Client: The target is a DUF465 domain-containing protein from Ancylobacter.

Target sequence: MVSDHDAATLIALDERIAILRSNLSELTEQAVAYSGAADEDLAAERMAQQQQLLDELLKQREQLAR

Starting antibody Fv: VH: QVQLVQSGAEMKKPGSSVKVSCKASGGSFSTQSIDWVRQAPGQGLEWMGGIYPSLGTAKYAEKFQGRLTITADRATNTAYMELSSLRFEDTAIYYCARGRDDPRLEGGFHYWGQGTLVTVSS VL: DIVMTQSPLSLPVTPGEPASISCRSNQSLPPILGKIYLNWYLQRPGQSPQVLIYFASDRAPGVPDRFSGSGSGTDFTLKISRVEAEDVGVYYCMQDQLRPYTFGPGTKVDIK

In silico complex, binder last:
């Protein structure tokens, strides 16, 4: 069972997780529309950065929910 | 860099509605939030709600639920707020505001529109 | 809802002297990925608010280093090491950790 403070933090984490999942979907759509190697490289870098943030948020969420 | 330009001042009667626009230039529109903050004369700042265009859904402070609609048009990089059933106490300056333009999550409103005065009077 | 309070609500200052503004939340603001979602804004007379400090202690671009933020948990402080005339206005703290986002009531800083 999580405390009221932990529950609020889980909600805040889940909001941020949803944002990053949506951003990654948006970036994927943008990458499909791009032509040119430079545009593809920039999109891949942005996706990798946001994927790392998502992984870190999911880890924090898992630790808090224990 | 990022600029937020709002529509002009409005004079409204009680019971009517107002729609305020906020056009964003620079930065990424769809992956950043647009939030609305109001300030009644002589009063502090009050968060009303916001939209994250890539999610497509808006969130509202409870006191505005049912009266406030926030939308975003990704084709024109413009966010809107519409407040219905206006009352005298809705007289305020309405600001749009936005977070940082980088891939990290939001921390603070780094860009603000110039404000839109909405006056509700008989 | 997270309630933010500030003290003092009015702060007369002499240019060249330090100033300190306190902000308190009724709930802890624990870090998310090591960041505390507590921000400070200045609203000069007749202007839109502008961000000074974000993540409790990070100075926004272009903000002079005489402004600093600190704190954690429920207690946060904005300091101005040497007040200048252009620092007059209302200072707001704000949390954006959890919706609804909430501002403190503001601290009006005026020259004596």

Consultant: Every structure, gain, loss and neutral result discussed here is computed rather than measured.

Client: Numbering each chain sequentially, with H: and L: marking the antibody's heavy and light chains and target residues unprefixed, what does L:I32L+L:L33T do?

Consultant: L:I32 lies against R16, while L:L33 contacts E56 and L57 and makes a backbone hydrogen bond to Q60. Predicted binding is greatly reduced. No reliable pose emerges; threonine may be too small and polar to replace leucine, though either substitution could be responsible.

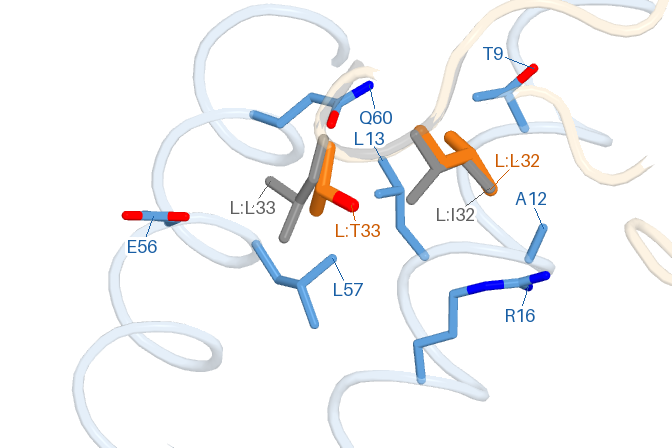
L:I32L+L:L33T overlaid on the starting pose, with old side chains gray, new ones orange, and target residues including R16, E56 and L57 blue. Only one of the repeated predictions is pictured each time, with dashes for its possible hydrogen bonds; the discussion ignores those that don't recur across predictions.

Client: What about H:Q32P+L:P30G?

Consultant: H:Q32 has no consistent target contact, and L:P30 only grazes T9. The variant is strongly disfavored by the calculation. Its placement is uncertain; adding one proline and removing another may disturb the loop shapes.

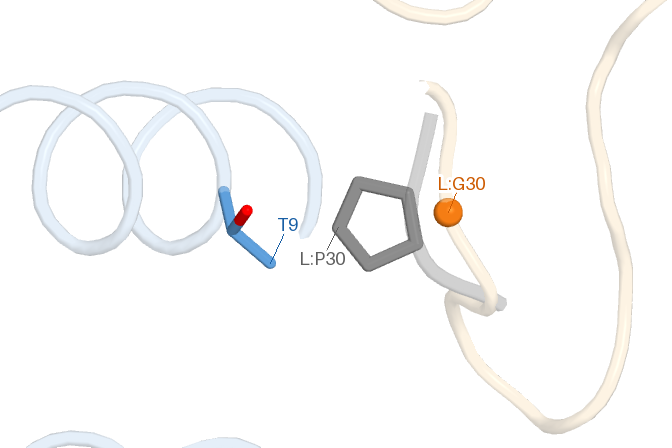
L:P30G near T9, overlaid on the starting pose.

Client: And L:L33R+L:Y37F?

Consultant: L:L33 rests on E56 and L57, and L:Y37 on R16. There is a large predicted loss. Without a dependable pose, I can only suggest that arginine suits the nonpolar L57 poorly.

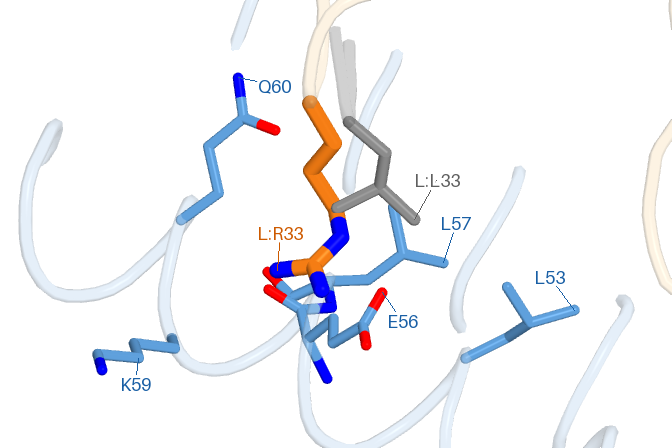
L:L33R near E56, L57 and Q60, overlaid on the starting pose.

Client: How does H:R104Y+H:E106D fare?

Consultant: In CDR-H3, H:R104 brushes L53 and H:E106 has no stable contact. Predicted binding is improved, making this the reference for subsequent variants. The new residues engage the target no more than the old; elsewhere, H:S30 gains a hydrogen bond to Q30 and H:P103 leaves Q50. These contacts do not clearly explain the gain.

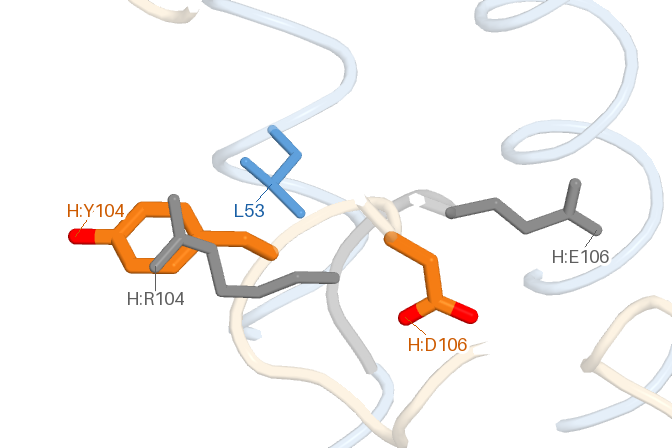
H:R104Y+H:E106D with L53.

Client: What happens with H:L55H+L:L98H?

Consultant: H:L55 contacts S22, including through a backbone hydrogen bond, and L:L98 covers I11 and A12. The pair is predicted to be strongly deleterious. H:H55 meets A18, I19 and S22, but neighboring H:S54 loses its hydrogen bonds to S22, and L:H98 merely skims A8 and A12. Both polar anchoring and hydrophobic packing probably suffer.

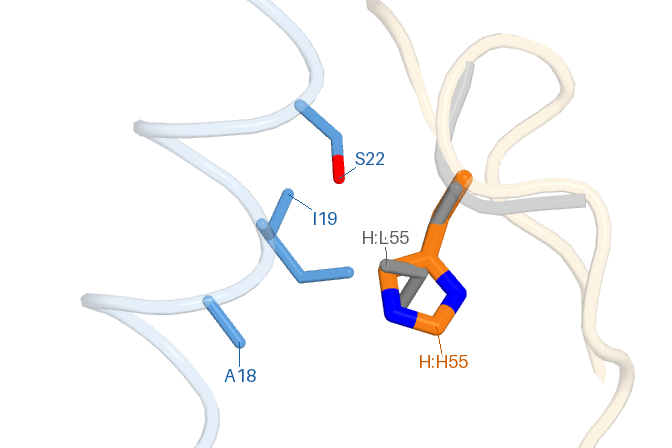
H:L55H with A18, I19 and S22.

Client: And H:D102I+L:L98W?

Consultant: H:D102 hardly reaches Q49, while L:L98 sits on I11 and A12. This is computed to be very unfavorable. Isoleucine contacts Q49 and Q50; tryptophan lies against H5 and A8, hydrogen-bonding to the A8 backbone. These additions may not compensate for losing leucine's fit at I11 and A12.

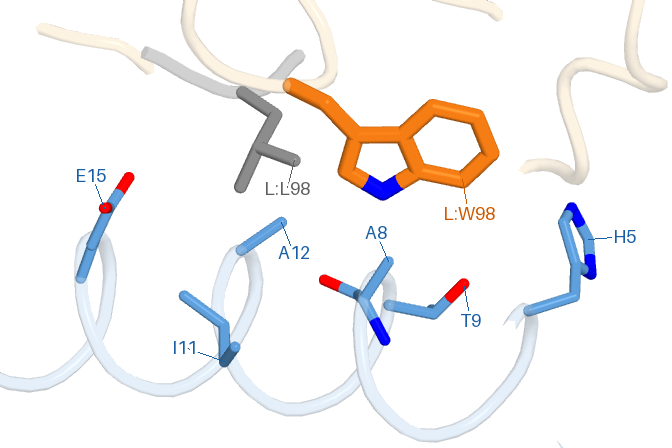
L:L98W with H5, A8, I11 and A12.

Client: What does H:T31S+H:Y52F do?

Consultant: H:T31 touches N23, E26 and L27, with a backbone hydrogen bond to N23; H:Y52 rests on I19. Predicted binding is reduced. Phenylalanine retains I19, but serine only brushes N23, suggesting that threonine's methyl group supports packing. The missing tyrosine hydroxyl could also contribute.

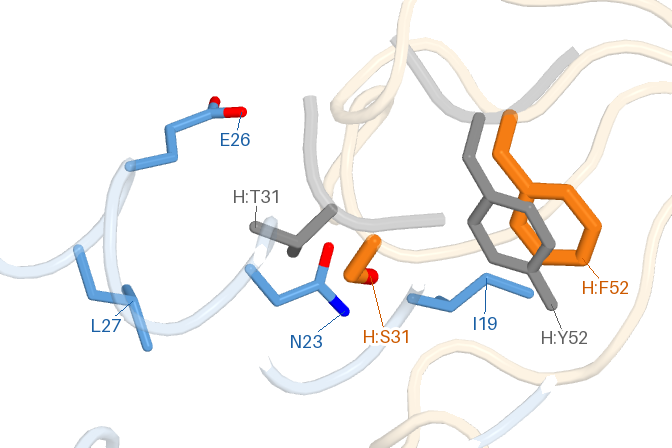
H:T31S+H:Y52F with I19, N23, E26 and L27.

Client: How about H:T31I+L:P30T?

Consultant: H:T31 spans N23, E26 and L27, and L:P30 grazes T9. Predicted binding is essentially unchanged, so the reference stays. Isoleucine preserves threonine's contacts, plausibly because both are beta-branched. L:T30 contacts H5 and T9 and hydrogen-bonds to H5, without evident net benefit.

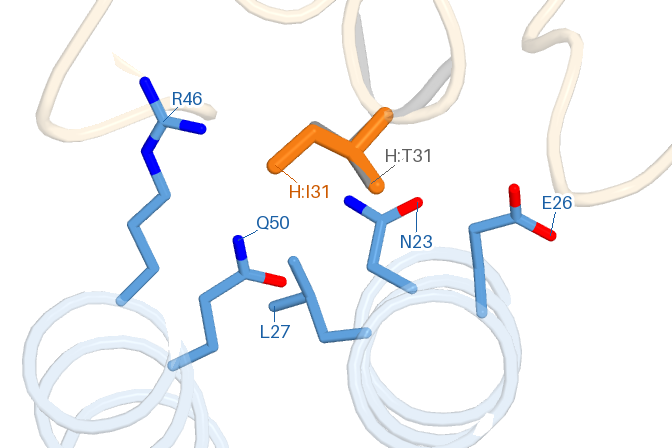
H:T31I with N23, E26 and L27.

Client: What is predicted for H:S54R+L:R99E?

Consultant: H:S54 hydrogen-bonds to S22 and N23 and touches E26; L:R99 forms a salt bridge with E15. The predicted loss is large. Arginine keeps only the E26 contact, H:S30 and H:T31 lose hydrogen bonds, and L:E99 puts a negative charge beside E15. Repulsion and a disrupted polar network probably both contribute.

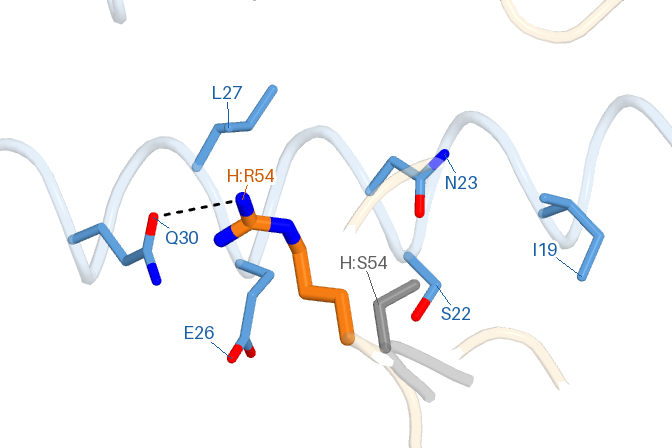
H:S54R with S22, N23 and E26.

Client: And for H:T31E+L:P30V?

Consultant: H:T31 lies against N23, E26 and L27, with L:P30 just reaching T9. The calculation strongly disfavors this variant. The antibody adopts a different pose, where H:E31 grazes R16 and L:V30 grazes Y34. Glutamate may be repelled by E26 in the original arrangement.

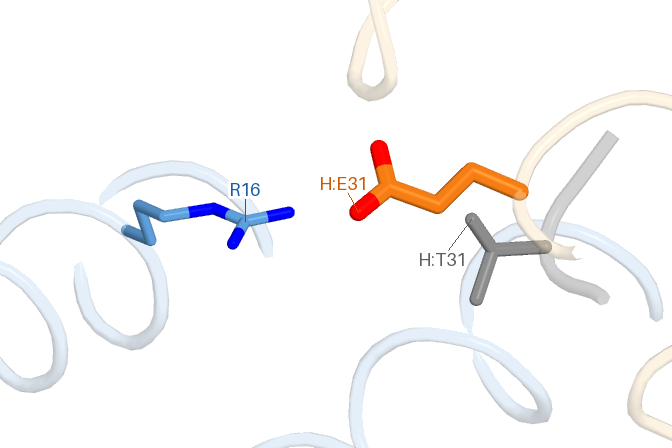
H:T31E near R16, with the reference overlaid on the variant's pose.

Client: What about L:P30L+L:I32V?

Consultant: In CDR-L1, L:P30 lightly touches T9 and L:I32 contacts R16. Predicted binding is sharply reduced. No trustworthy pose results; since both replacements are nonpolar, this loop may need a particular shape as well as hydrophobicity.

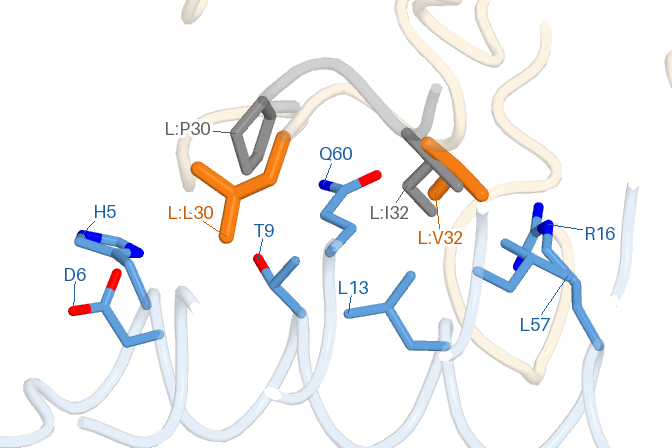
L:P30L+L:I32V near T9, L13 and R16, overlaid on the reference pose.

Client: How does H:S54T+L:I32T compare?

Consultant: H:S54 supplies hydrogen bonds to S22 and N23, while L:I32 leans on R16. The combination is predicted to be highly deleterious. Its contacts cannot be assigned reliably. An extra methyl might crowd the serine site, or a hydroxyl might weaken the light-chain packing.

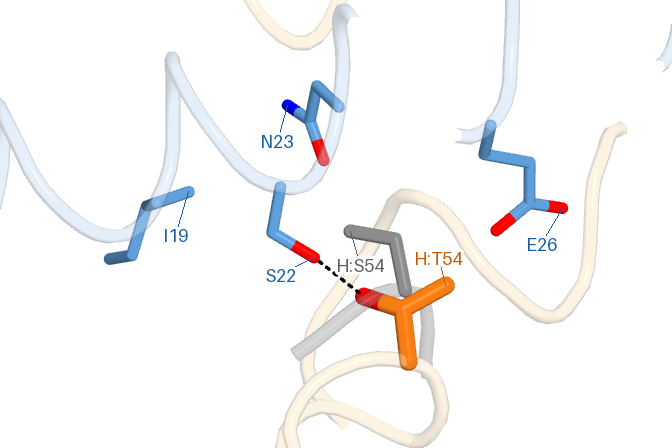
H:S54T with S22, N23 and E26.

Client: And H:Y104K+L:L33S?

Consultant: H:Y104 skims L53, and L:L33 engages E56, L57 and Q60. This brings a large predicted loss. The pose is unresolved, but serine plausibly offers too little nonpolar surface for L57; lysine's contribution cannot be separated.

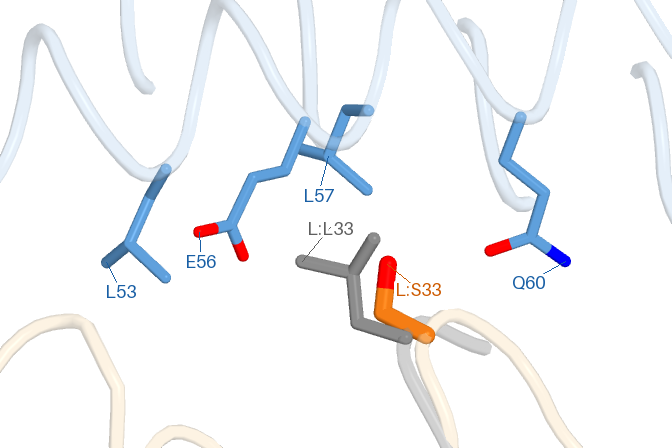
L:L33S near E56, L57 and Q60, overlaid on the reference pose.

Client: What does H:L55I+H:D102S change?

Consultant: H:L55 touches S22 and bonds to it through the backbone; H:D102 brushes Q49. The variant is computed to be unfavorable. Isoleucine contacts I19 instead, serine finds no steady partner, and H:S54 loses its S22 hydrogen bonds. That also happens in the variant containing H:L55H, suggesting that leucine helps position its neighbor.

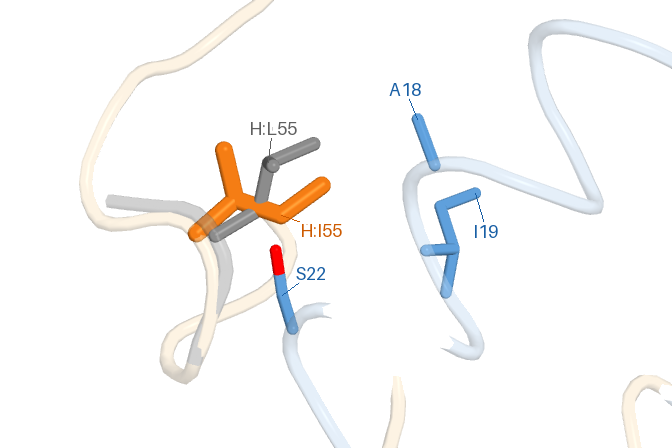
H:L55I with A18, I19 and S22.

Client: What about L:I32L+L:L33S?

Consultant: L:I32 meets R16, while L:L33 meets E56, L57 and Q60. Predicted binding is greatly reduced. The pose shifts: L:L32 contacts Q30 and Y34, and L:S33 hydrogen-bonds to E29 and the E26 backbone. These interactions apparently cannot replace the loop's original packing.

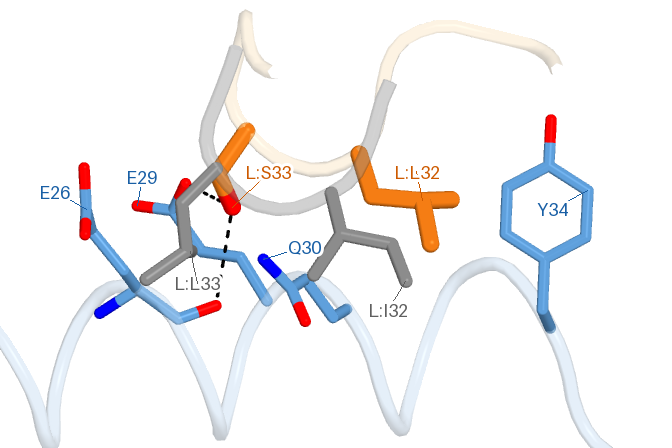
L:I32L+L:L33S near E26, E29, Q30 and Y34, with the reference overlaid on the variant's pose.

Client: And H:Y52H+L:Q97L?

Consultant: H:Y52 rests on I19, and L:Q97 makes a backbone hydrogen bond to R16. There is a predicted gain, and this becomes the reference. Both interactions persist, while L:L97 adds contact with A12, L:I32 moves from R16 to A12 and L13, and L:L98 reaches A8. Better coverage of this nonpolar helical surface is a plausible reason, although neither substitution is assessed alone.

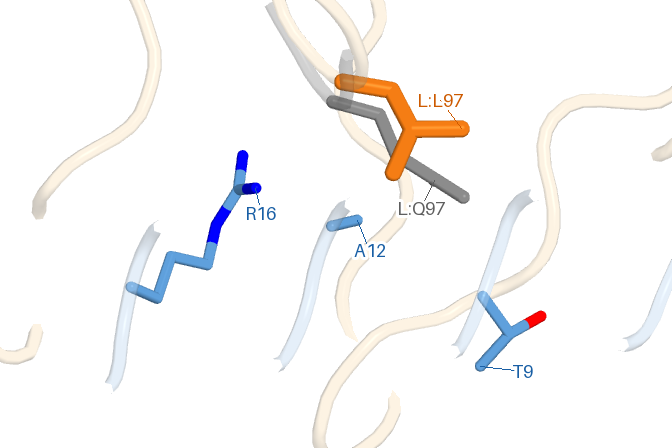
L:Q97L with T9, A12 and R16.

Client: How does H:D106G+L:L33N fare?

Consultant: In the new reference, H:D106 forms a salt bridge with R16, and L:L33 still engages E56, L57 and Q60. The pair is strongly disfavored by the calculation. No convincing pose remains, possibly because both a complementary charge and a hydrophobic contact are removed.

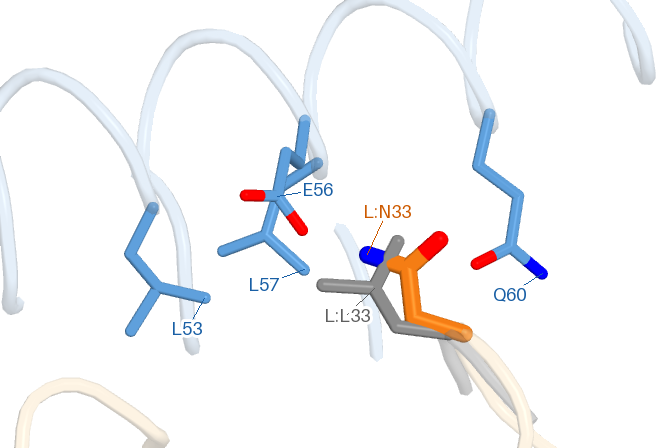
L:L33N near E56, L57 and Q60, overlaid on the reference pose.

Client: Which design is best overall?

Consultant: The one carrying H:Y52H+H:R104Y+H:E106D+L:Q97L. Its predicted binding is greatly improved over the start, and its interface is modelled with confidence.

Final sequence: VH: QVQLVQSGAEMKKPGSSVKVSCKASGGSFSTQSIDWVRQAPGQGLEWMGGIHPSLGTAKYAEKFQGRLTITADRATNTAYMELSSLRFEDTAIYYCARGRDDPYLDGGFHYWGQGTLVTVSS VL: DIVMTQSPLSLPVTPGEPASISCRSNQSLPPILGKIYLNWYLQRPGQSPQVLIYFASDRAPGVPDRFSGSGSGTDFTLKISRVEAEDVGVYYCMQDLLRPYTFGPGTKVDIK

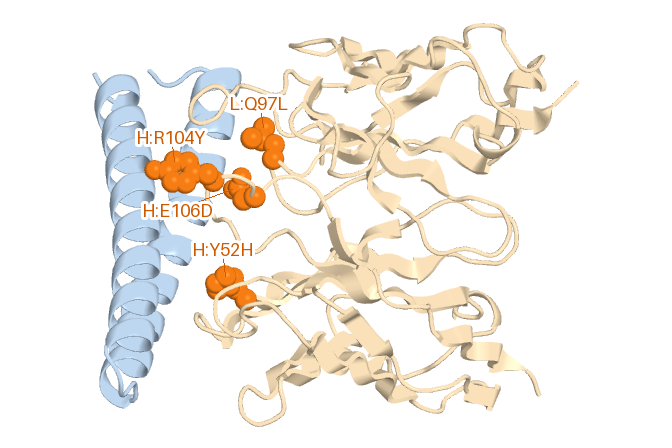
The final complex, with the target pale blue, the antibody pale orange, and side chains differing from the start as orange spheres.

Client: What does this target want from a binder?

Consultant: The predictions favor aliphatic light-chain packing: L:L33 against E56 and L57, and L:I32, L:L97 and L:L98 around A12. They also favor complementary charges, with L:R99 at E15, H:D106 at R16 and framework H:R74 at E26. R16 additionally meets aromatic L:Y37 and the CDR-L3 backbone.

On the heavy chain, they favor small, polar H:S54 bonding to S22 and N23, with H:L55 beside it. H:31 accommodates beta-branched threonine or isoleucine, while the rings of H:H52 and H:Y104 meet I19 and L53.

They argue against polar residues at L:33, glutamate facing E15 or E26, aromatic replacements at L:98, and even conservative substitutions at L:I32, H:S54 or H:L55. Because all substitutions come in pairs, these preferences for individual positions remain inferences.